The starting design is a nanobody directed at a thioesterase superfamily protein from Pseudovibrio.

Target sequence: MAVSKSDLEKYASVTTDKLRYCDADSQGHVNNAVFSTFLETGRTELFIHEKLNLFTKTSGFALANLNMDFLRPVFWPGEVQIYTGISKIGGSSLELHQLVIQNNEIAASAKTTMVQIDLTTNKAKKFTDDIRQELSNYLL

Starting nanobody: QVQLQESGGGLVQAGGSLRLSCAASGNISGINSMGWYRQAPGKEREFVAGINGDRTNYADSVKGRFTISRDNAKNTVYLQMNSLKPEDTAVYYCAAFNPRKNTRYWGQGTQVTVSS

The two are predicted to dock like this:
């Protein structure tokens, strides 16, 4: 999906992650496995910070699927920006669209599926109508 | 600095129709959704209809009677209100949401009065 600068402003969360020397090979190319850590940082900023009130004493989220396209290498030294937005709301799941950006260029694009879990049963938990309505405010 | 201007309110007989418009201007690049809320005298403001991209959602009390639509080129949303009832009488407010700033913007409101 092509994403314009104005479209980036619609993502509910953007955060910056500073690259570590140990994240890269001898050529400064950041290892692909580290990209999943960038995406986790983005999801954490969206869900744990006070922007979305999704966690309760009986509700949590589990990562069910991650599909990532590696579009450009990321180079140390420097930083990346991680954009995270909600692209689809299911019965008990959220599909997120996440971007890893370095130097104003998209380095990775991912579809991330999170499932709400009832922490007392460890089974999927449907969103209530009120929560679905709140989540819809954050749709891309 | 998002500005919302409603129009199209007025007086209509029960069973009639009205079409509300809301034009958005200013720094709208971060707005992902727009919608309509209403507030009857002595009641809390309540959600009526919302639109984000091609997705729409409605309060149960208006489903099948109201239709929300958007003209993206004009940054304008419309609320087509059909089969109006006296209980639809309220001030209708346009709203827009910026998820990055976690901020909802409101118009000034337009009165809709449905007489029996």

Both chains are numbered sequentially, without an antibody numbering scheme. The nanobody sits across two helical stretches of the target, around E9 and N137, and the neighboring strand and loops. CDR1 reaches from target S6 and E9 to the C-terminal tail, CDR2 meets target L139, and CDR3 spans target L8 to V14, K51, N137 and Y138. All structures and outcomes here are a structural model's predictions, plausible but untested by experiment.

Each round makes replacements in the parent sequence, the best nanobody so far, and is compared with it.

## Round 1: positions 55 and 97

Problem: CDR2's R55 rests on target L139, and CDR3's F97 on target N137 and Y138. What follows from R to L at position 55 and F to L at position 97?

Solution: The variant is predicted to bind far worse, and the model cannot place it reliably. Leucine may cover these surfaces poorly, but neither replacement is isolated.

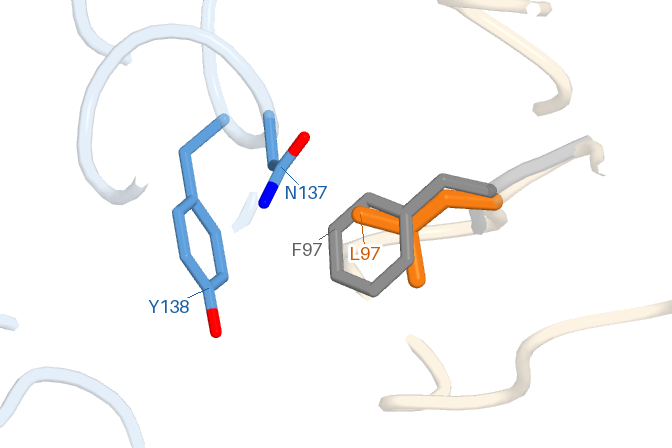
F to L at position 97, overlaid on the earlier pose near target N137 and Y138, with the old side chain gray, the new orange and target residues blue. Dashes in these pictures mark polar contacts in a single prediction; the discussion ignores those that don't recur across predictions.

## Round 2: position 99

Problem: CDR3's P99 lies against target A12 and Y138. What does P to G at position 99 do?

Solution: Predicted affinity falls sharply, and no dependable pose emerges. Glycine probably leaves a gap and loosens the loop.

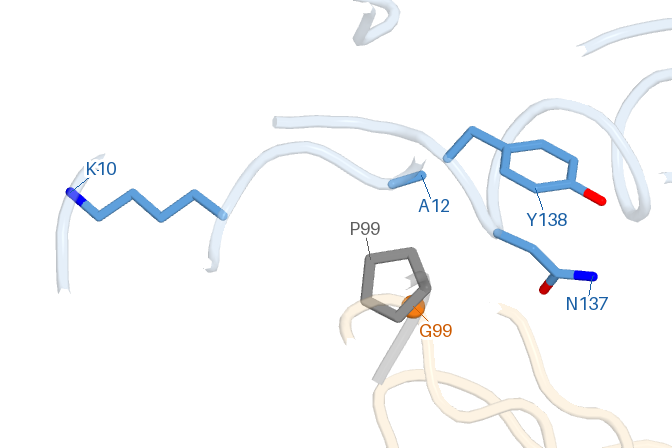
P to G at position 99, near target A12 and Y138.

## Round 3: position 104

Problem: CDR3's R104 hydrogen-bonds to target N137. How does R to L at position 104 fare?

Solution: Binding is much less likely, by the model, and the placement is uncertain. Leucine offers neither charge nor a hydrogen bond donor, so this spot may prefer polar chemistry.

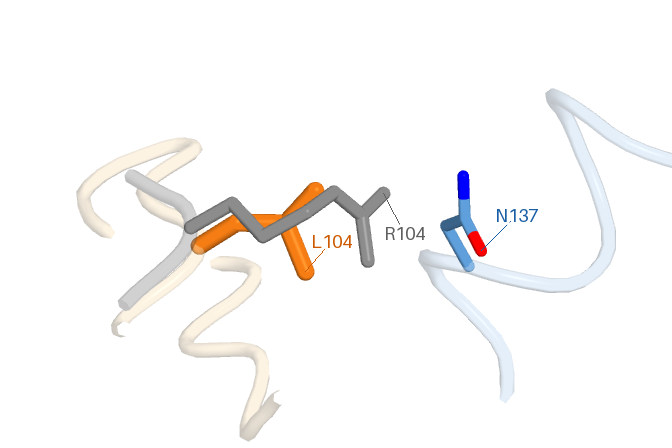
R to L at position 104, near target N137.

## Round 4: position 99

Problem: With P99 still against target A12 and Y138, what about P to A at position 99?

Solution: Predicted affinity rises greatly, and this becomes the parent sequence. A99 keeps both contacts. Binder N32 trades its hydrogen bond to the target's N137 backbone for one to the K10 backbone, while binder S33 bonds to target N137 and binder N52 to the target's S136 backbone. A methyl group plausibly fills the space glycine leaves empty, without the constraint of proline's ring.

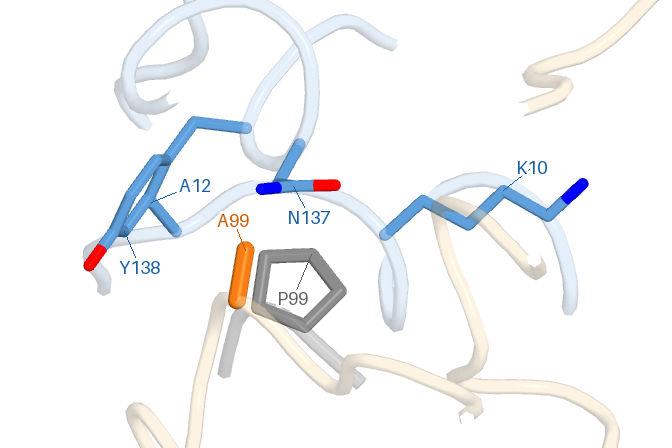
P to A at position 99, near target K10, A12, N137 and Y138.

## Round 5: positions 57 and 102

Problem: CDR2's N57 grazes target Q133 and S136, and CDR3's N102 hydrogen-bonds to target Y138. What comes of N to D at position 57 and N to H at position 102?

Solution: The pair is computed to be favorable and joins the parent sequence. D57 only brushes target Q133. H102 keeps the hydrogen bond and also nestles against target H49, K51 and Y138. A polar ring can bond and pack at once, a likely explanation, though neither replacement is tested alone.

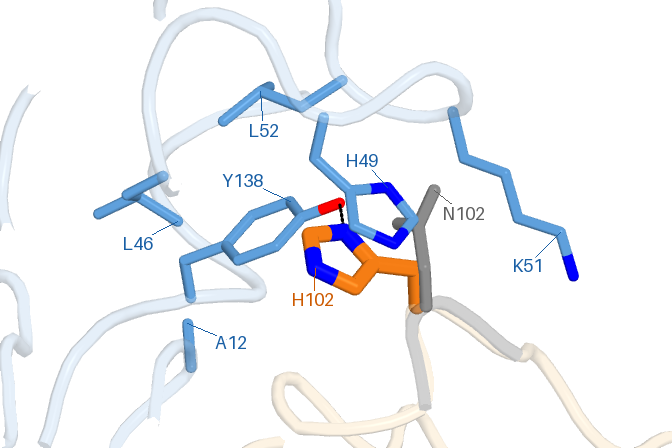
N to H at position 102, near target H49, K51 and Y138.

## Round 6: positions 32 and 33

Problem: In CDR1, N32 hydrogen-bonds to the target backbone at K10 and L139, and S33 to target N137. What about N to R at position 32 and S to Y at position 33?

Solution: The design is far inferior by the score. R32 touches target K10 and L140, bonding to the L140 backbone instead, while Y33 merely leans on target N137. Binder R104 gains a bond to target N137, but binder H102 leaves target H49. The larger side chains seem unable to reproduce the short-range bonds.

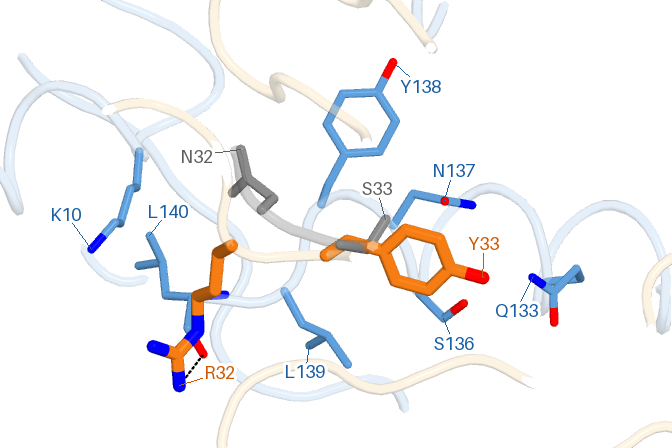
N to R at position 32 and S to Y at position 33, near target K10, N137, L139 and L140.

## Round 7: positions 100 and 103

Problem: In CDR3, R100 hydrogen-bonds to the target backbone at L8 and Y11 and lies along target E9 and V14, while T103 skims target K51. What happens with R to H at position 100 and T to D at position 103?

Solution: Predicted affinity drops steeply. H100 keeps only the Y11 bond and V14 contact. D103 forms a salt bridge with target K51, and binder I31 and H102 gain hydrogen bonds. These additions apparently cannot offset the loss of arginine's reach, though D103 may carry its own cost.

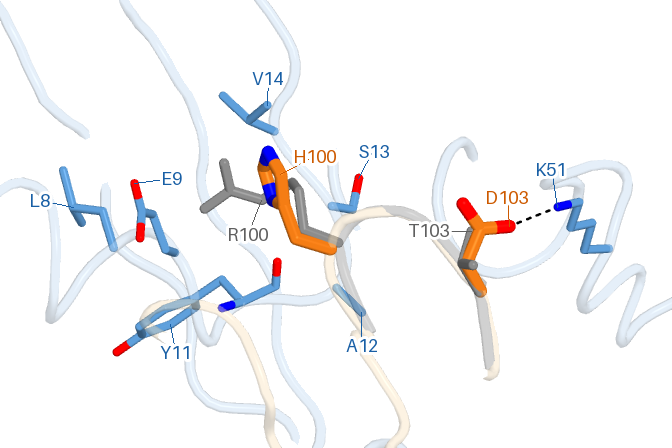
R to H at position 100 and T to D at position 103, near target L8, Y11, V14 and K51.

## Round 8: positions 32 and 102

Problem: Binder N32 bonds to the target's K10 and L139 backbone, and binder H102 to target Y138. What results from N to W at position 32 and H to L at position 102?

Solution: The variant is predicted to bind much worse, with no trustworthy pose. Either tryptophan's bulk or leucine's inability to hydrogen-bond could be responsible.

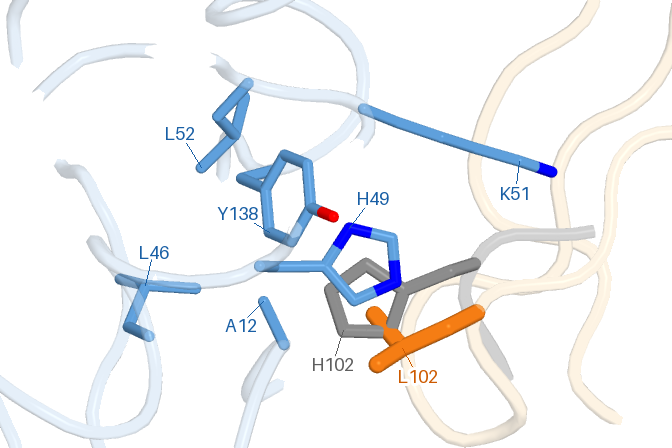
H to L at position 102, near target H49, K51 and Y138.

## Round 9: positions 29 and 99

Problem: CDR1's S29 hydrogen-bonds to target E9, and CDR3's A99 sits against target A12 and Y138. How do S to P at position 29 and A to G at position 99 fare?

Solution: Together they are computed to be strongly unfavorable. P29 touches target S6 and E9 and bonds through its backbone to target K10, but loses the E9 bond. G99 hardly reaches its partners, and binder H102 leaves target H49. Despite new CDR1 contacts, the missing methyl may matter, as in round 2.

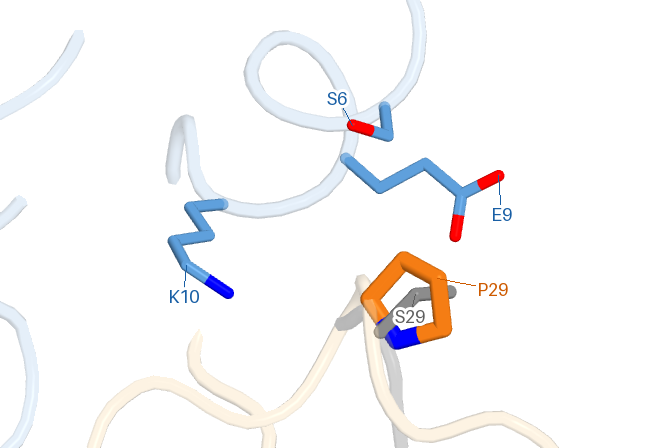
S to P at position 29, near target S6, E9 and K10.

## Round 10: position 100

Problem: Binder R100 bonds to the target's L8 and Y11 backbone. What does R to Y at position 100 do?

Solution: By the model, binding becomes far less likely, and the pose is unresolved. A rigid ring with one hydroxyl probably cannot replace arginine's multiple donors.

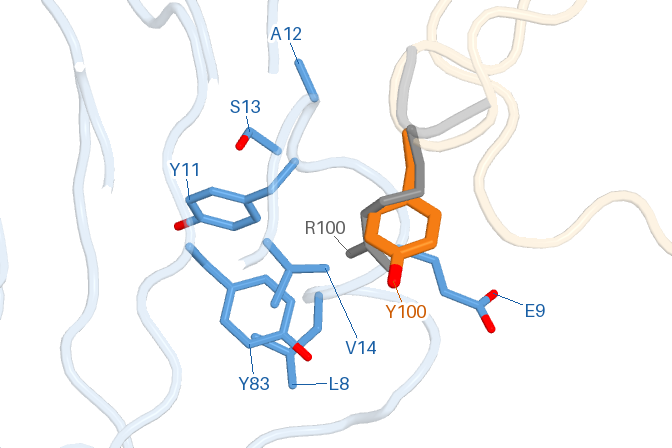
R to Y at position 100, near target L8, Y11 and V14.

## Round 11: positions 29 and 104

Problem: Binder S29 bonds to target E9, while binder R104 now only grazes target N137. What about S to L at position 29 and R to L at position 104?

Solution: Predicted affinity falls a long way. The pose shifts, L29 has no lasting target contact, and L104 just brushes target L119. Losing serine's hydroxyl may contribute, but L104 alone was already unfavorable in round 3.

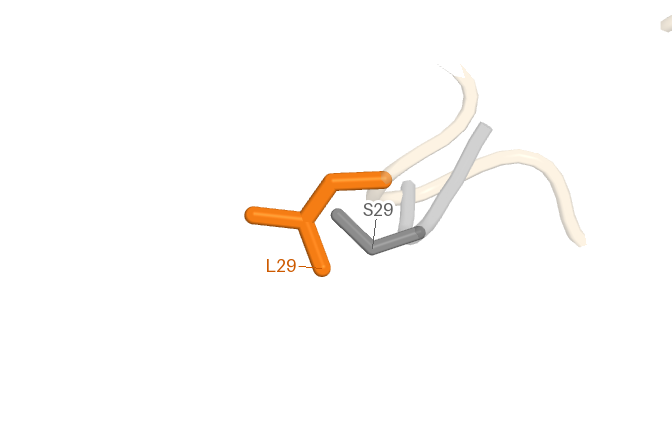
S to L at position 29, with the old binder overlaid on the new pose.

## Round 12: position 97

Problem: Binder F97 covers target N137 and Y138. What follows from F to M at position 97?

Solution: The variant is inferior by the score. M97 keeps both partners, so the contacts alone do not explain this. A flat ring may fit better than a flexible chain.

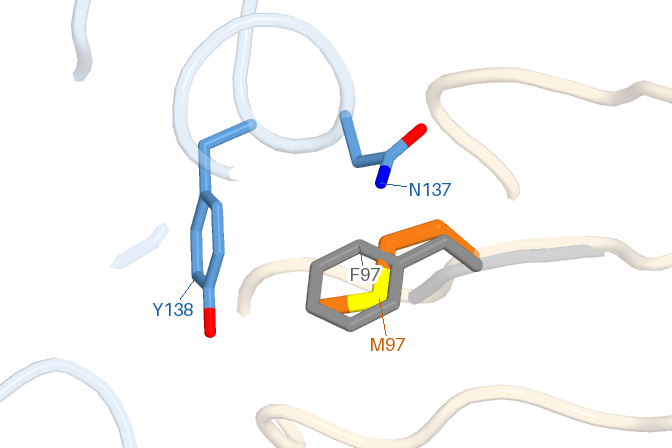
F to M at position 97, near target N137 and Y138.

## Round 13: position 97

Problem: At the same contact with target N137 and Y138, what about F to K at position 97?

Solution: It is predicted to bind far worse, and no reliable placement is found. Burying a charge on this patch is probably costly.

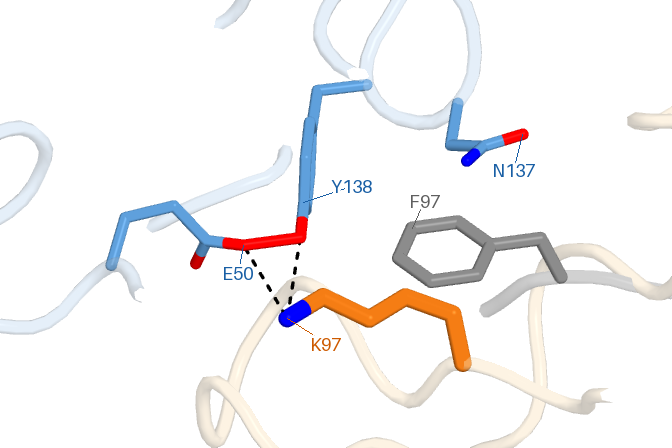
F to K at position 97, near target E50, N137 and Y138.

## Round 14: position 30

Problem: CDR1's G30 lightly touches target E9. What does G to D at position 30 bring?

Solution: The replacement is computed to be unfavorable. D30 presses against target E9, and the two negative charges likely repel.

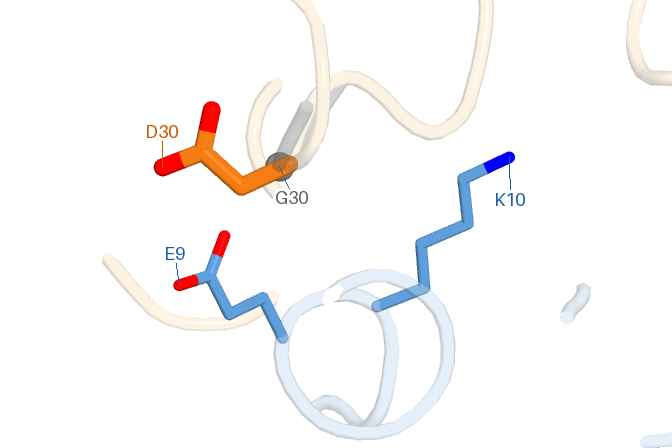
G to D at position 30, near target E9 and K10.

## Round 15: position 100

Problem: Binder R100 stretches over target L8, E9, Y11 and V14. What happens with R to G at position 100?

Solution: Predicted affinity plunges. G100 only skims target E9, Y11 and A12. Binder D57 gains a bond to target S136, but binder R55 loses its bond to the target's L140 backbone and binder H102 leaves target H49. Arginine seems to anchor the wider interface.

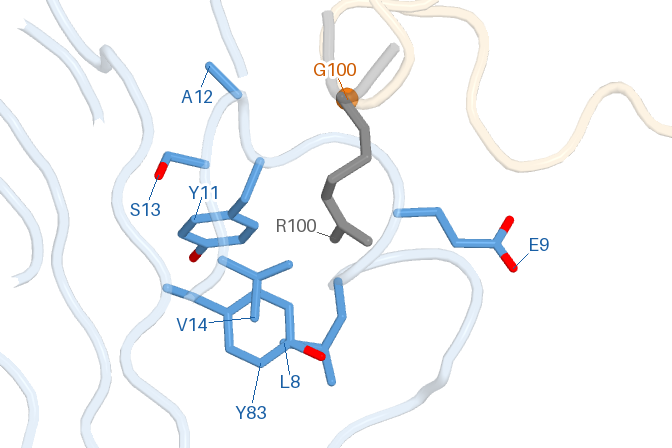
R to G at position 100, near target L8, E9, Y11 and V14.

## Round 16: positions 33 and 97

Problem: Binder S33 hydrogen-bonds to target N137, and binder F97 rests on target N137 and Y138. How do S to P at position 33 and F to W at position 97 fare?

Solution: The design is far less likely to bind, by the model, which settles on no clear pose. Proline removes a hydroxyl and tryptophan may crowd the site, but their effects cannot be separated.

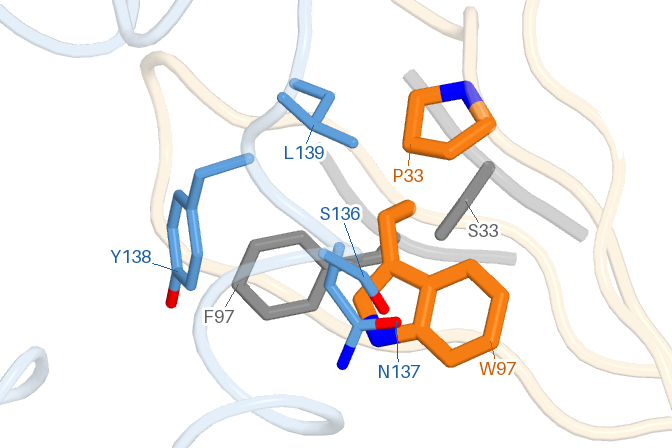
S to P at position 33 and F to W at position 97, near target N137 and Y138.

## Round 17: positions 98 and 104

Problem: In CDR3, N98 makes no consistent target contact and R104 grazes target N137. What comes of N to R at position 98 and R to K at position 104?

Solution: The pair is predicted to bind better and is carried forward. R98 stays off the target and K104 still only brushes target N137, so the contacts do not explain the gain.

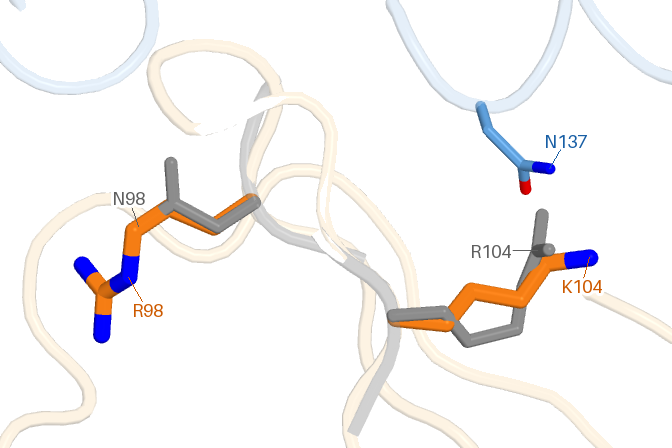
N to R at position 98 and R to K at position 104, near target N137.

## The overall best design

Round 17 gives the best design, predicted to bind far better than the start and with a confidently modelled interface. It carries D57, R98, A99, H102 and K104.

Final nanobody: QVQLQESGGGLVQAGGSLRLSCAASGNISGINSMGWYRQAPGKEREFVAGINGDRTDYADSVKGRFTISRDNAKNTVYLQMNSLKPEDTAVYYCAAFRARKHTKYWGQGTQVTVSS

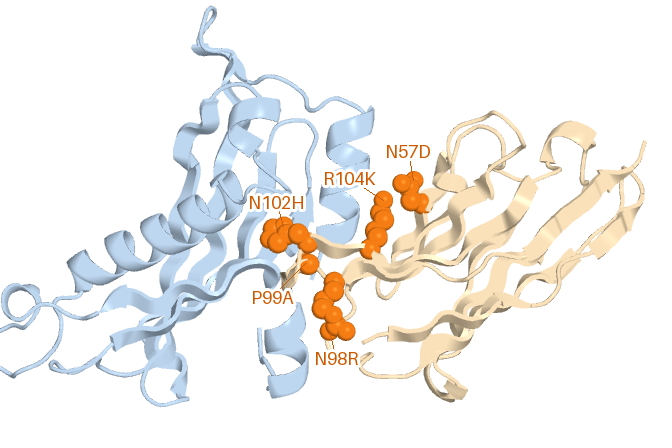
The final complex, with the target pale blue, the binder pale orange and side chains that differ from the start as orange spheres.

## What this target wants

The predictions favor a CDR3 built around R100, whose long side chain reaches the target's L8 and Y11 backbone. Target Y138 is best met by phenylalanine at binder position 97, alanine at 99 and, less certainly, histidine at 102.

In CDR1 they favor small polar side chains, though the evidence comes from paired replacements: S29 for target E9, N32 for the target's K10 and L139 backbone, and S33 for target N137. Binder N52 and R55 hold the target's tail, and framework F47 rests on target Q133.

The predictions disfavor replacing R100, glycine at binder position 99, lysine or methionine at 97, leucine at 104, and a negative charge at 30, beside target E9.